A Nanobody Against a Toxin-Family Protein: A Worked Example in Interface Mutation

The surface covered by this binder combines a greasy strand edge with two helices that carry charge. On the target, strand residues T4, V5, I6, W7, I69 and Y71 lie beside helix residues E9, L12 and L15 and a second helical stretch running from R20 through A23, A24 and V27 to E31 and R34. Most of this is hydrophobic, but E9 and E31 are negative, and R20 and R34 are positive. The target is the cytotoxic translational repressor of a toxin-antitoxin stability system from Methanomicrobiales, possibly one domain of it.

Target sequence: MPYTVIWTEKALKNLKKLPRETAARIVAAVERTRANPLDHLHPLRGSPYFKLRVGNYRVILDLRKKAMIVYVIKVGKRENVYDRI

The binder is a nanobody, numbered sequentially along the chain.

Starting binder sequence: EVQLVESGGGLVEAGGSLRLSCVASGLTLSKATMAWFRQVPGQEREFVSHISPILDRTYYADSVKGRFTISRDNAKNAMYLQMNELKPDDTAVYYCAAVKAYLTENVPESFFDFWGQGTQVTVSS

No binding was measured: the structures and the effects described here are both outputs of a structure prediction model.

In the starting model, two binder loops do most of the work. In CDR2, I54 packs on target W7 and L12, L55 on A23 and A24, and R57 on V27. In CDR3, Y102 covers W7, T8, E9 and L12, L103 meets I6, T104 hydrogen-bonds to E31, and F111 rests on T4 and I69. Binder E105 sits near target E31, which has the same charge. Each mutant below is compared with the baseline, the best design so far.

1. The first mutant is T104R, in CDR3. Binder T104 packs on target E31 and hydrogen-bonds to it. There is reason to expect that T104R makes binding to the target weaker, by a plain margin, so the baseline keeps T104. The model does not place R104 reliably, so no new contacts can be read. Arginine's positive charge might seem to suit E31; its much greater size is the likelier problem.

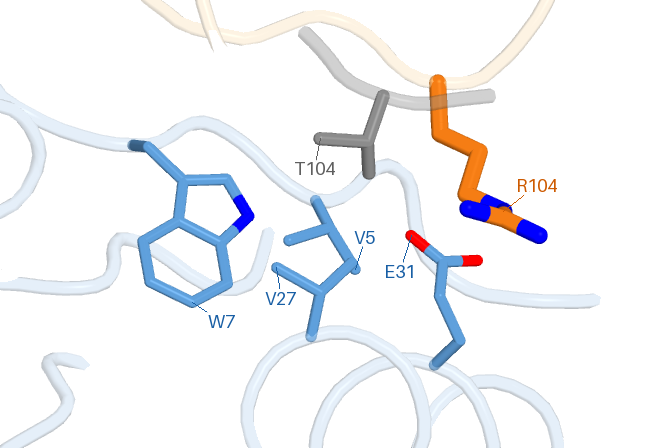
Close-up of T104R with target residues V5, W7, V27 and E31; the old side chain is gray, the new one orange and the target blue. Only one of the repeated predictions is pictured each time, with dashes for its possible hydrogen bonds; the discussion ignores those that don't recur across predictions.

2. The next mutant is P53I, in CDR2. Binder P53 sits at the edge of the interface, with only light contact to target L12 and K16. Flag on P53I: possible affinity loss, predicted to be plain. The baseline is unchanged. The position of I53 is uncertain in the model, and the slight contacts of the old proline do not explain the result.

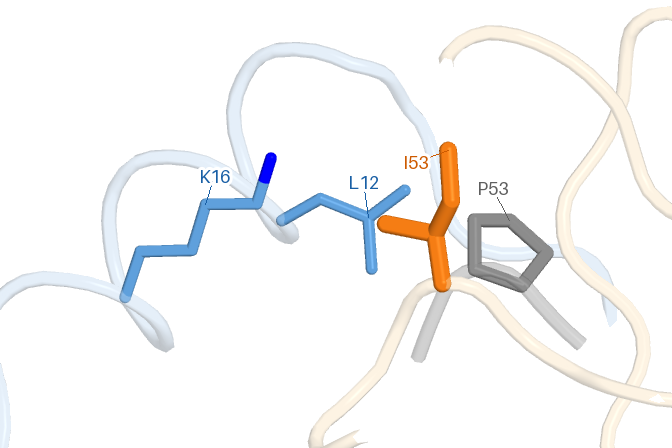
Close-up of P53I beside target residues L12 and K16.

3. Mutant F111D changes the end of CDR3, where binder F111 packs its aromatic ring on target T4 and I69. For F111D, predicted binding to the target is plainly lower, and F111 stays in the baseline. D111 has no dependable placement. The likely reason is polarity: a small, negatively charged side chain is a poor substitute for a ring beside a hydrophobic residue such as I69.

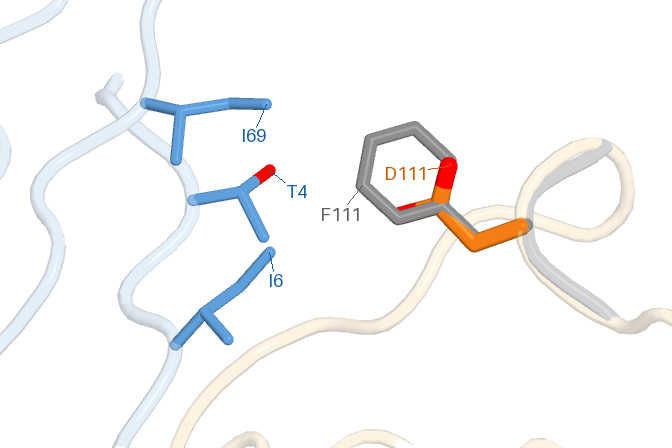
Close-up of F111D, laid onto the earlier design's pose, with target residues T4, I6 and I69.

4. This mutant combines three CDR2 mutations, I54K + L55S + R57K. Binder I54 packs on target W7 and L12; L55 packs on A23 and A24 while its backbone hydrogen-bonds to R20; R57 packs on V27. There is reason to expect that I54K + L55S + R57K makes binding to the target weaker, again plainly, and the baseline stands. None of the three new side chains is placed with confidence. Putting lysine and serine where two hydrophobic side chains were probably costs greasy contact, though the three effects cannot be separated.

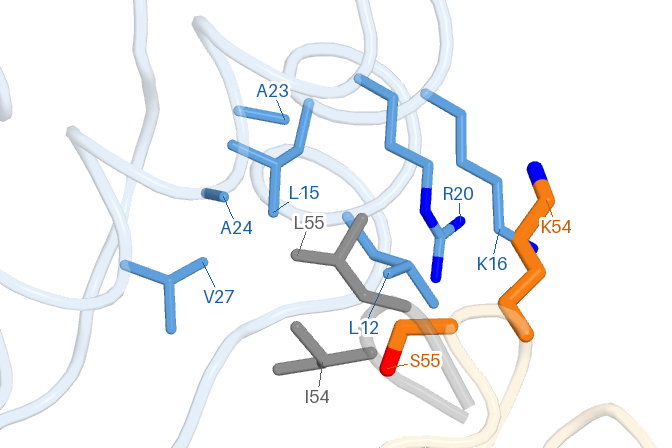
Close-up of I54K and L55S, laid onto the earlier design's pose, with target residues L12, L15, K16, R20, A23, A24 and V27.

5. Mutant L55Y + L103I + E105Y spans both loops. Binder L55 contacts target A23 and A24 and makes a backbone hydrogen bond to R20, L103 packs on I6, and E105 lies near the like-charged E31. Flag on L55Y + L103I + E105Y: possible no-op for affinity, as predicted, so the baseline is kept. Y55 retains A23 but loses A24 and the R20 hydrogen bond. I103 reaches T4 as well as I6, Y105 packs on R34, and R57 gains a salt bridge with E31, while Y102 loses T8. Gains and losses plausibly offset one another.

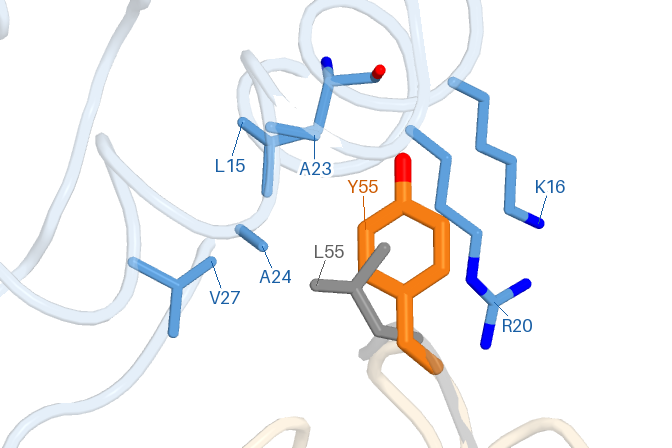
Close-up of L55Y with target residues L15, K16, R20, A23, A24 and V27.

6. Mutant R57I tests a single CDR2 position, where binder R57 packs on target V27. For R57I, predicted binding to the target is steady, and the baseline retains R57. The model gives no reliable position for I57. A hydrophobic side chain is at least compatible with a neighbor like V27, which may be why losing the positive charge costs little.

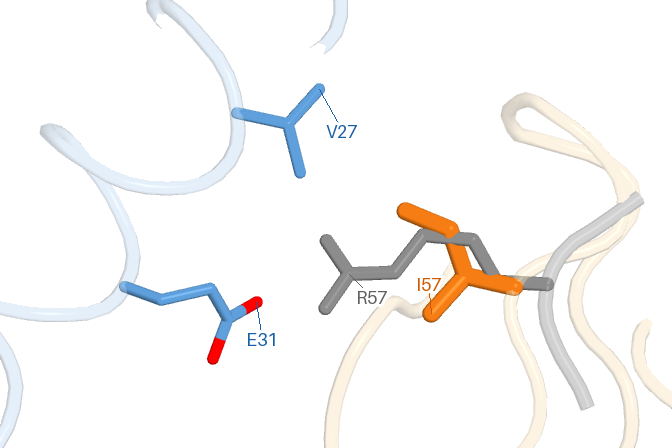
Close-up of R57I with target residues V27 and E31.

7. Mutant L103F enlarges a CDR3 side chain. Binder L103 packs on target I6. There is reason to expect that L103F makes binding to the target stronger, by a plain margin, and it is carried forward as the new baseline. F103 packs on both T4 and I6, and binder I54 now also reaches L15. The larger aromatic side chain probably covers more of the hydrophobic strand.

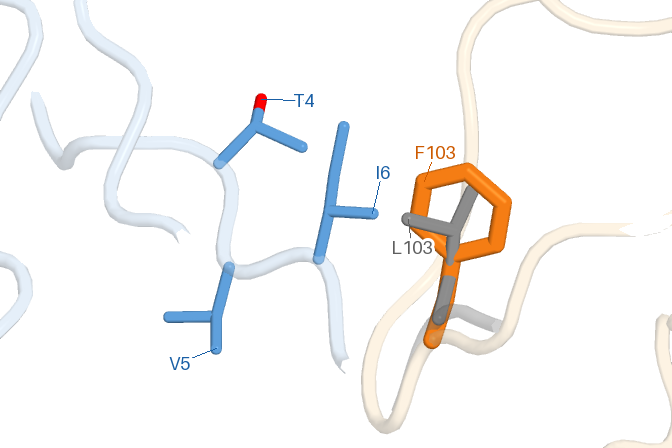
Close-up of L103F with target residues T4, V5 and I6.

8. Mutant R57L returns to CDR2. In the current baseline, binder R57 forms a salt bridge with target E31. Flag on R57L: possible no-op for affinity, by prediction, and R57 remains in the baseline. L57 only grazes V27, and I54 loses L15, but binder K31, in CDR1, gains a salt bridge with E9. One salt bridge appears to stand in for the other.

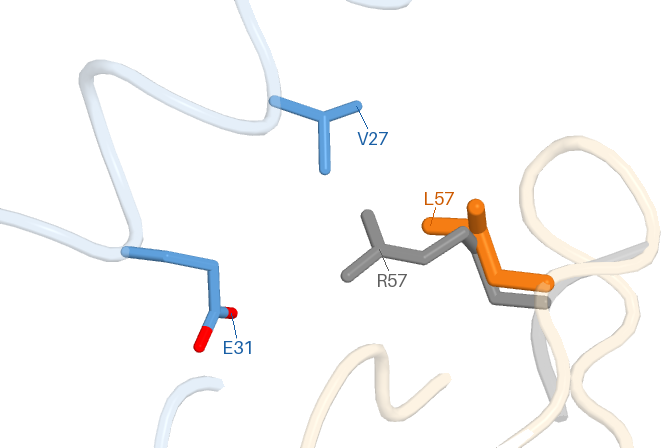
Close-up of R57L with target residues V27 and E31.

9. Mutant L55N + R57D + E105M alters three contact residues. Binder L55 packs on target A23, A24 and V27 and makes its backbone hydrogen bond to R20. R57 pairs with E31, and E105 forms a salt bridge with R34 despite the nearby E31. For L55N + R57D + E105M, predicted binding to the target is far lower, and the baseline is unchanged. No new side chain has a trustworthy position. Reversing the charge at 57 near E31 is a likely liability, but the individual shares are unknown.

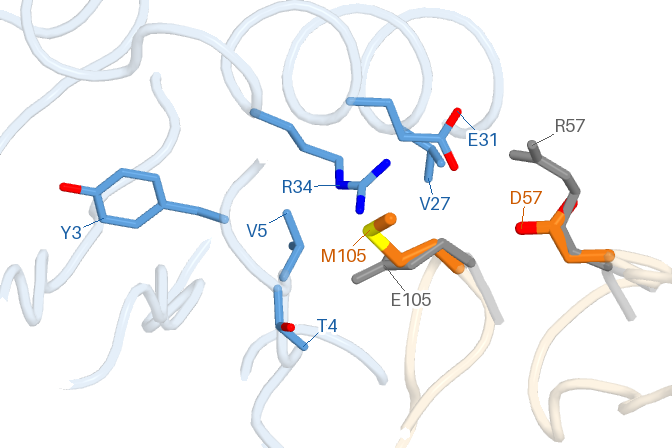
Close-up of E105M and R57D, laid onto the earlier design's pose, with target residues Y3, T4, V5, V27, E31 and R34.

10. Mutant R57L + V99G + V107I joins a CDR2 mutation to two in CDR3. Binder R57 bridges to target E31; V99 and V107 have no lasting contact with the target. There is reason to expect that R57L + V99G + V107I makes binding to the target much weaker, so the baseline stays. The model is unsure of all three new residues. R57L alone is predicted to be neutral, which points toward the other two or the combination, but the contacts do not say why.

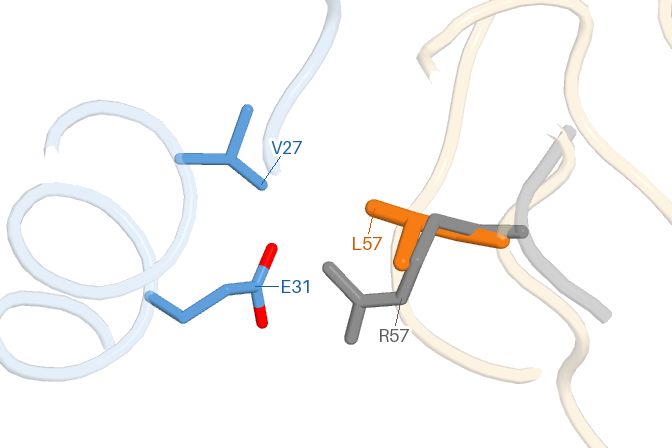
Close-up of R57L, as present in this triple mutant, with target residues V27 and E31.

11. Mutant I54Y + T104F + F111L changes three side chains that all touch the target. Binder I54 packs on target W7, L12 and L15; T104 contacts V27 and E31 and hydrogen-bonds to E31; F111 packs on T4, I6 and I69. Flag on I54Y + T104F + F111L: possible affinity loss, predicted to be large. The baseline stands. The new side chains cannot be located confidently. Phenylalanine cannot make a side-chain hydrogen bond as T104 does, a probable contributor among three changes that remain entangled.

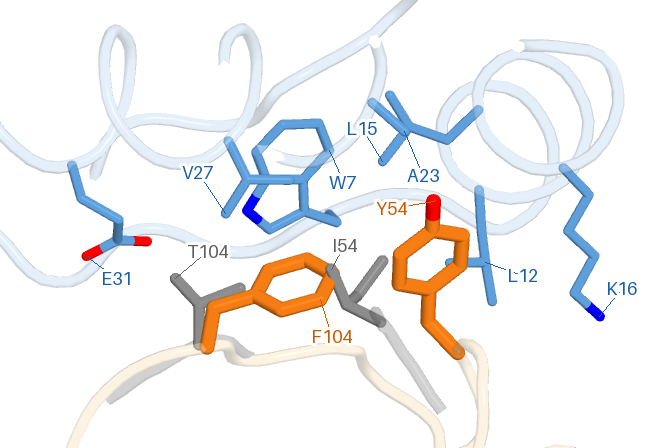
Close-up of T104F and I54Y with target residues W7, L12, L15, K16, A23, V27 and E31.

12. Mutant R57L + K100V + F103L restores leucine at 103. Binder R57 holds target E31, K100 has no steady target contact, and F103 packs on T4 and I6. For R57L + K100V + F103L, predicted binding to the target is far lower, and the baseline keeps all three original residues. No reliable new contacts emerge. Losing the ring at 103 probably contributes, but the contacts do not account for so large a drop.

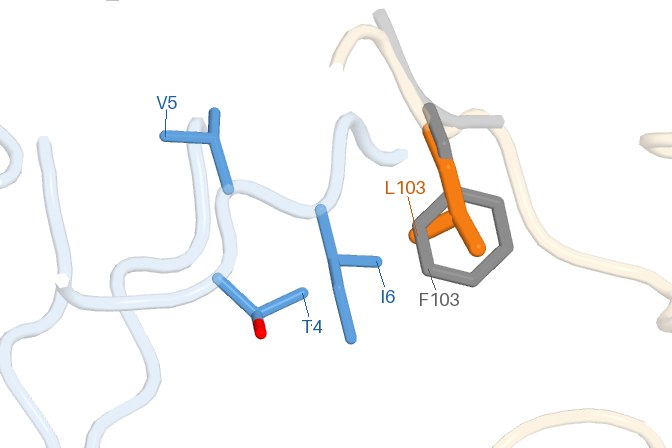
Close-up of F103L with target residues T4, V5 and I6.

13. Mutant I54V + L55F + Y59F makes three conservative-looking CDR2 mutations. Binder I54 packs on target W7, L12 and L15; L55 packs on A23, A24 and V27 and hydrogen-bonds through its backbone to R20; Y59 hydrogen-bonds to E31. There is reason to expect that I54V + L55F + Y59F makes binding to the target much weaker, and the baseline is retained. The new residues lack dependable placements. Y59F removes the hydroxyl group, so a lost hydrogen bond may contribute, but this mutant cannot isolate it.

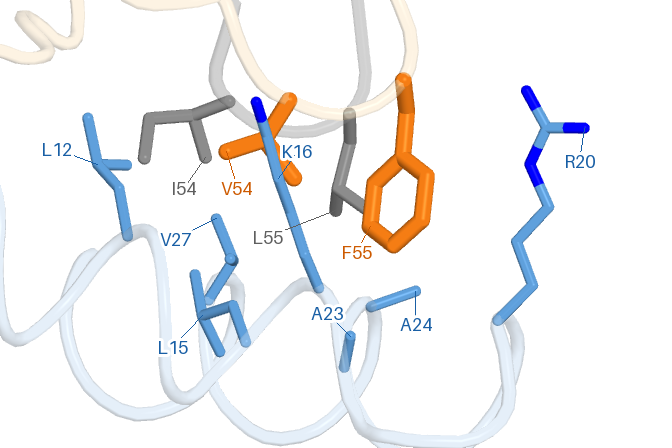
Close-up of L55F and I54V with target residues L12, L15, K16, R20, A23, A24 and V27.

14. Mutant F111L tests this CDR3 position alone. Binder F111 packs on target T4, I6 and I69. Flag on F111L: possible affinity loss, plain in the prediction, and F111 stays. L111 keeps no steady contact with the target. Leucine is hydrophobic too, so the smaller, non-aromatic side chain probably falls short in size or shape rather than polarity.

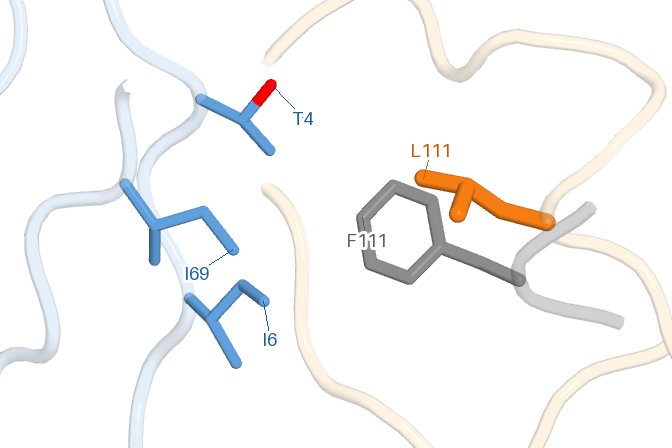
Close-up of F111L with target residues T4, I6 and I69.

15. Mutant A101G trims a small CDR3 side chain. Binder A101 makes only marginal contact with target I6. For A101G, predicted binding to the target is steady, and A101 remains in the baseline. G101 has no lasting contact; R57 adds packing on V27, while I54 gives up L15. With so little side chain to lose, a small effect is unsurprising.

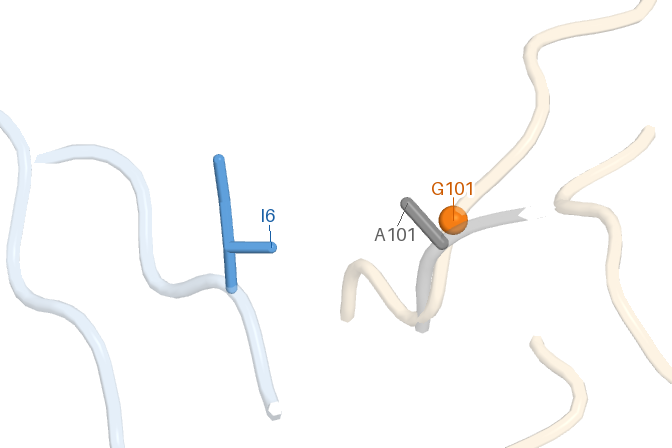
Close-up of A101G beside target residue I6.

16. Mutant L55F isolates one of the earlier CDR2 mutations. Binder L55 packs on target A23, A24 and V27, and its backbone hydrogen-bonds to R20. There is reason to expect that L55F makes binding to the target much weaker, so L55 is kept. F55 has no confident position. The ring may be too bulky here, but size alone is not a secure explanation, because L55Y is predicted to be neutral within an earlier triple mutant.

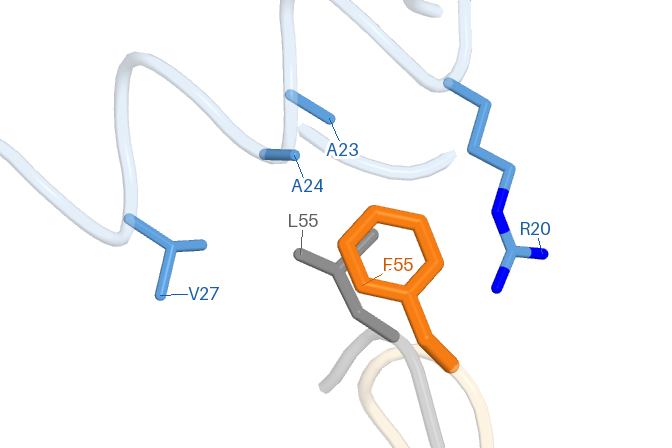
Close-up of L55F with target residues R20, A23, A24 and V27.

17. Mutant E105G removes a charged CDR3 side chain. Binder E105 packs on target R34 and forms a salt bridge with it, but also sits close to the like-charged E31. Flag on E105G: possible affinity gain, predicted to be large, and G105 enters the new baseline. G105 only brushes E31 and R34. Elsewhere, R57 packs on V27, Y59 packs on E31, and T104 gains a backbone-to-backbone hydrogen bond with V5; I54 loses L15 and F111 loses T4. Relief from the repulsion near E31 may outweigh the lost salt bridge.

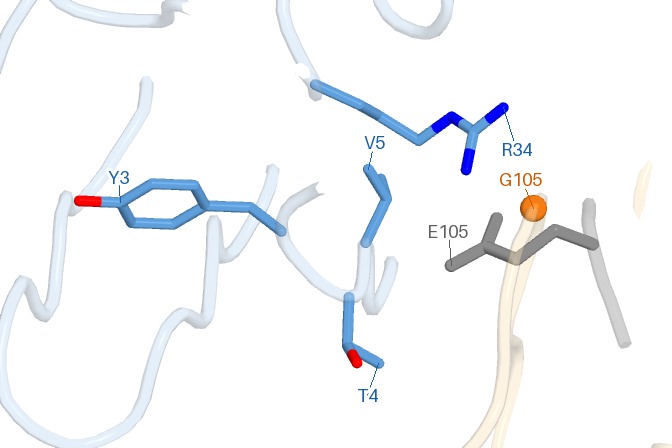
Close-up of E105G with target residues Y3, T4, V5 and R34.

18. Mutant T104A shortens a central CDR3 residue. Binder T104 now packs on target W7 and E31, hydrogen-bonds to W7, and shares a backbone-to-backbone hydrogen bond with V5. For T104A, predicted binding to the target is far lower, and T104 stays in the baseline. A104 keeps only its packing on E31. F111 regains T4, but R57 loses its salt bridge with E31, and Y59 loses both its packing on E31 and its hydrogen bond to it. Alanine has no hydroxyl group, so the lost side-chain hydrogen bonding is a likely part of the cost.

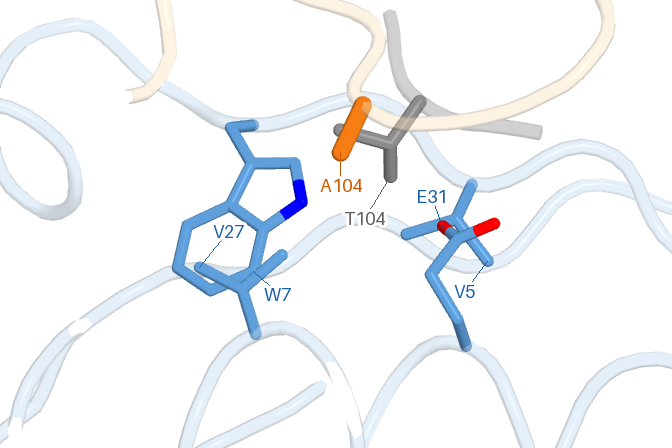
Close-up of T104A with target residues V5, W7, V27 and E31.

19. Mutant R57L + A101R + Y102M changes one CDR2 and two CDR3 residues. Binder R57 packs on target V27 and bridges to E31; A101 has no steady contact; Y102 packs on W7, T8, E9 and L12, with hydrogen bonds to E9 and, between backbones, to W7. There is reason to expect that R57L + A101R + Y102M makes binding to the target stronger, by a plain margin, and all three mutations join the baseline. R101 packs on I6. M102 keeps the packing and the W7 hydrogen bond but loses the one to E9, with which K31 now forms a salt bridge. G105 gains a backbone hydrogen bond to E31, L57 barely meets V27, I54 loses V27, and Y59 loses its packing on E31. The added contact at I6 may help, but the three contributions are not isolated.

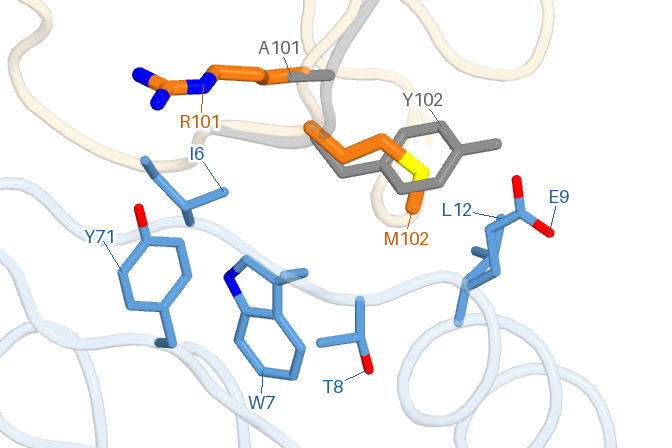
Close-up of Y102M and A101R with target residues I6, W7, T8, E9, L12 and Y71.

The best design is this last mutant, which carries R57L, A101R, Y102M, L103F and E105G relative to the start. Its predicted binding is far stronger than that of the starting design, and its interface is modelled with confidence.

Final binder sequence: EVQLVESGGGLVEAGGSLRLSCVASGLTLSKATMAWFRQVPGQEREFVSHISPILDLTYYADSVKGRFTISRDNAKNAMYLQMNELKPDDTAVYYCAAVKRMFTGNVPESFFDFWGQGTQVTVSS

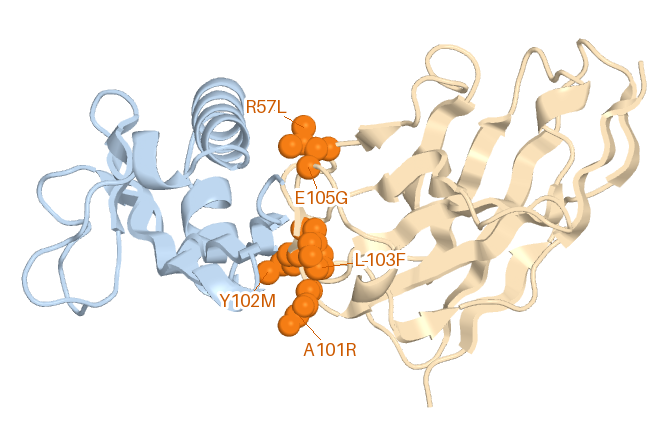
The whole final complex, with the target pale blue, the binder pale orange and the side chains that differ from the start shown as orange spheres.

What this target wants from a binder, as far as the predictions favor anything, is a hydrophobic core with a few well-placed polar contacts. Along the strands, binder position 103 favors phenylalanine over leucine, to cover T4 and I6. Position 111 also favors phenylalanine: both aspartate and leucine are predicted to weaken binding when tested alone. Position 102 accepts tyrosine or methionine over W7 and L12, though methionine appears only in a combination.

Over the helices, leucine at 55 suits A23, A24 and V27, and phenylalanine there carries a large predicted loss by itself. Isoleucine at 54 suits W7 and L12; its replacements all fare poorly, but always alongside other mutations. Proline at 53 is best left alone, for reasons the contacts do not reveal.

Threonine at 104 is the key small polar residue. Arginine and alanine each weaken predicted binding there, so neither bulk nor simple trimming serves. Near E31, the predictions favor glycine over glutamate at 105, while tyrosine and methionine there are tested only in combinations that bring no gain. Tyrosine at 59 offers E31 a hydrogen bond, and lysine at 31 offers E9 a salt bridge, but neither contribution is isolated.

Position 57 is forgiving: isoleucine and leucine are each neutral alone, though aspartate belongs to a combination with a large predicted loss. Position 101 tolerates glycine, and arginine there belongs to a favorable combination. The main things to avoid are negative charge near E31, polar replacements in the hydrophobic patches, and the assumption that a similar-looking side chain will fit equally well.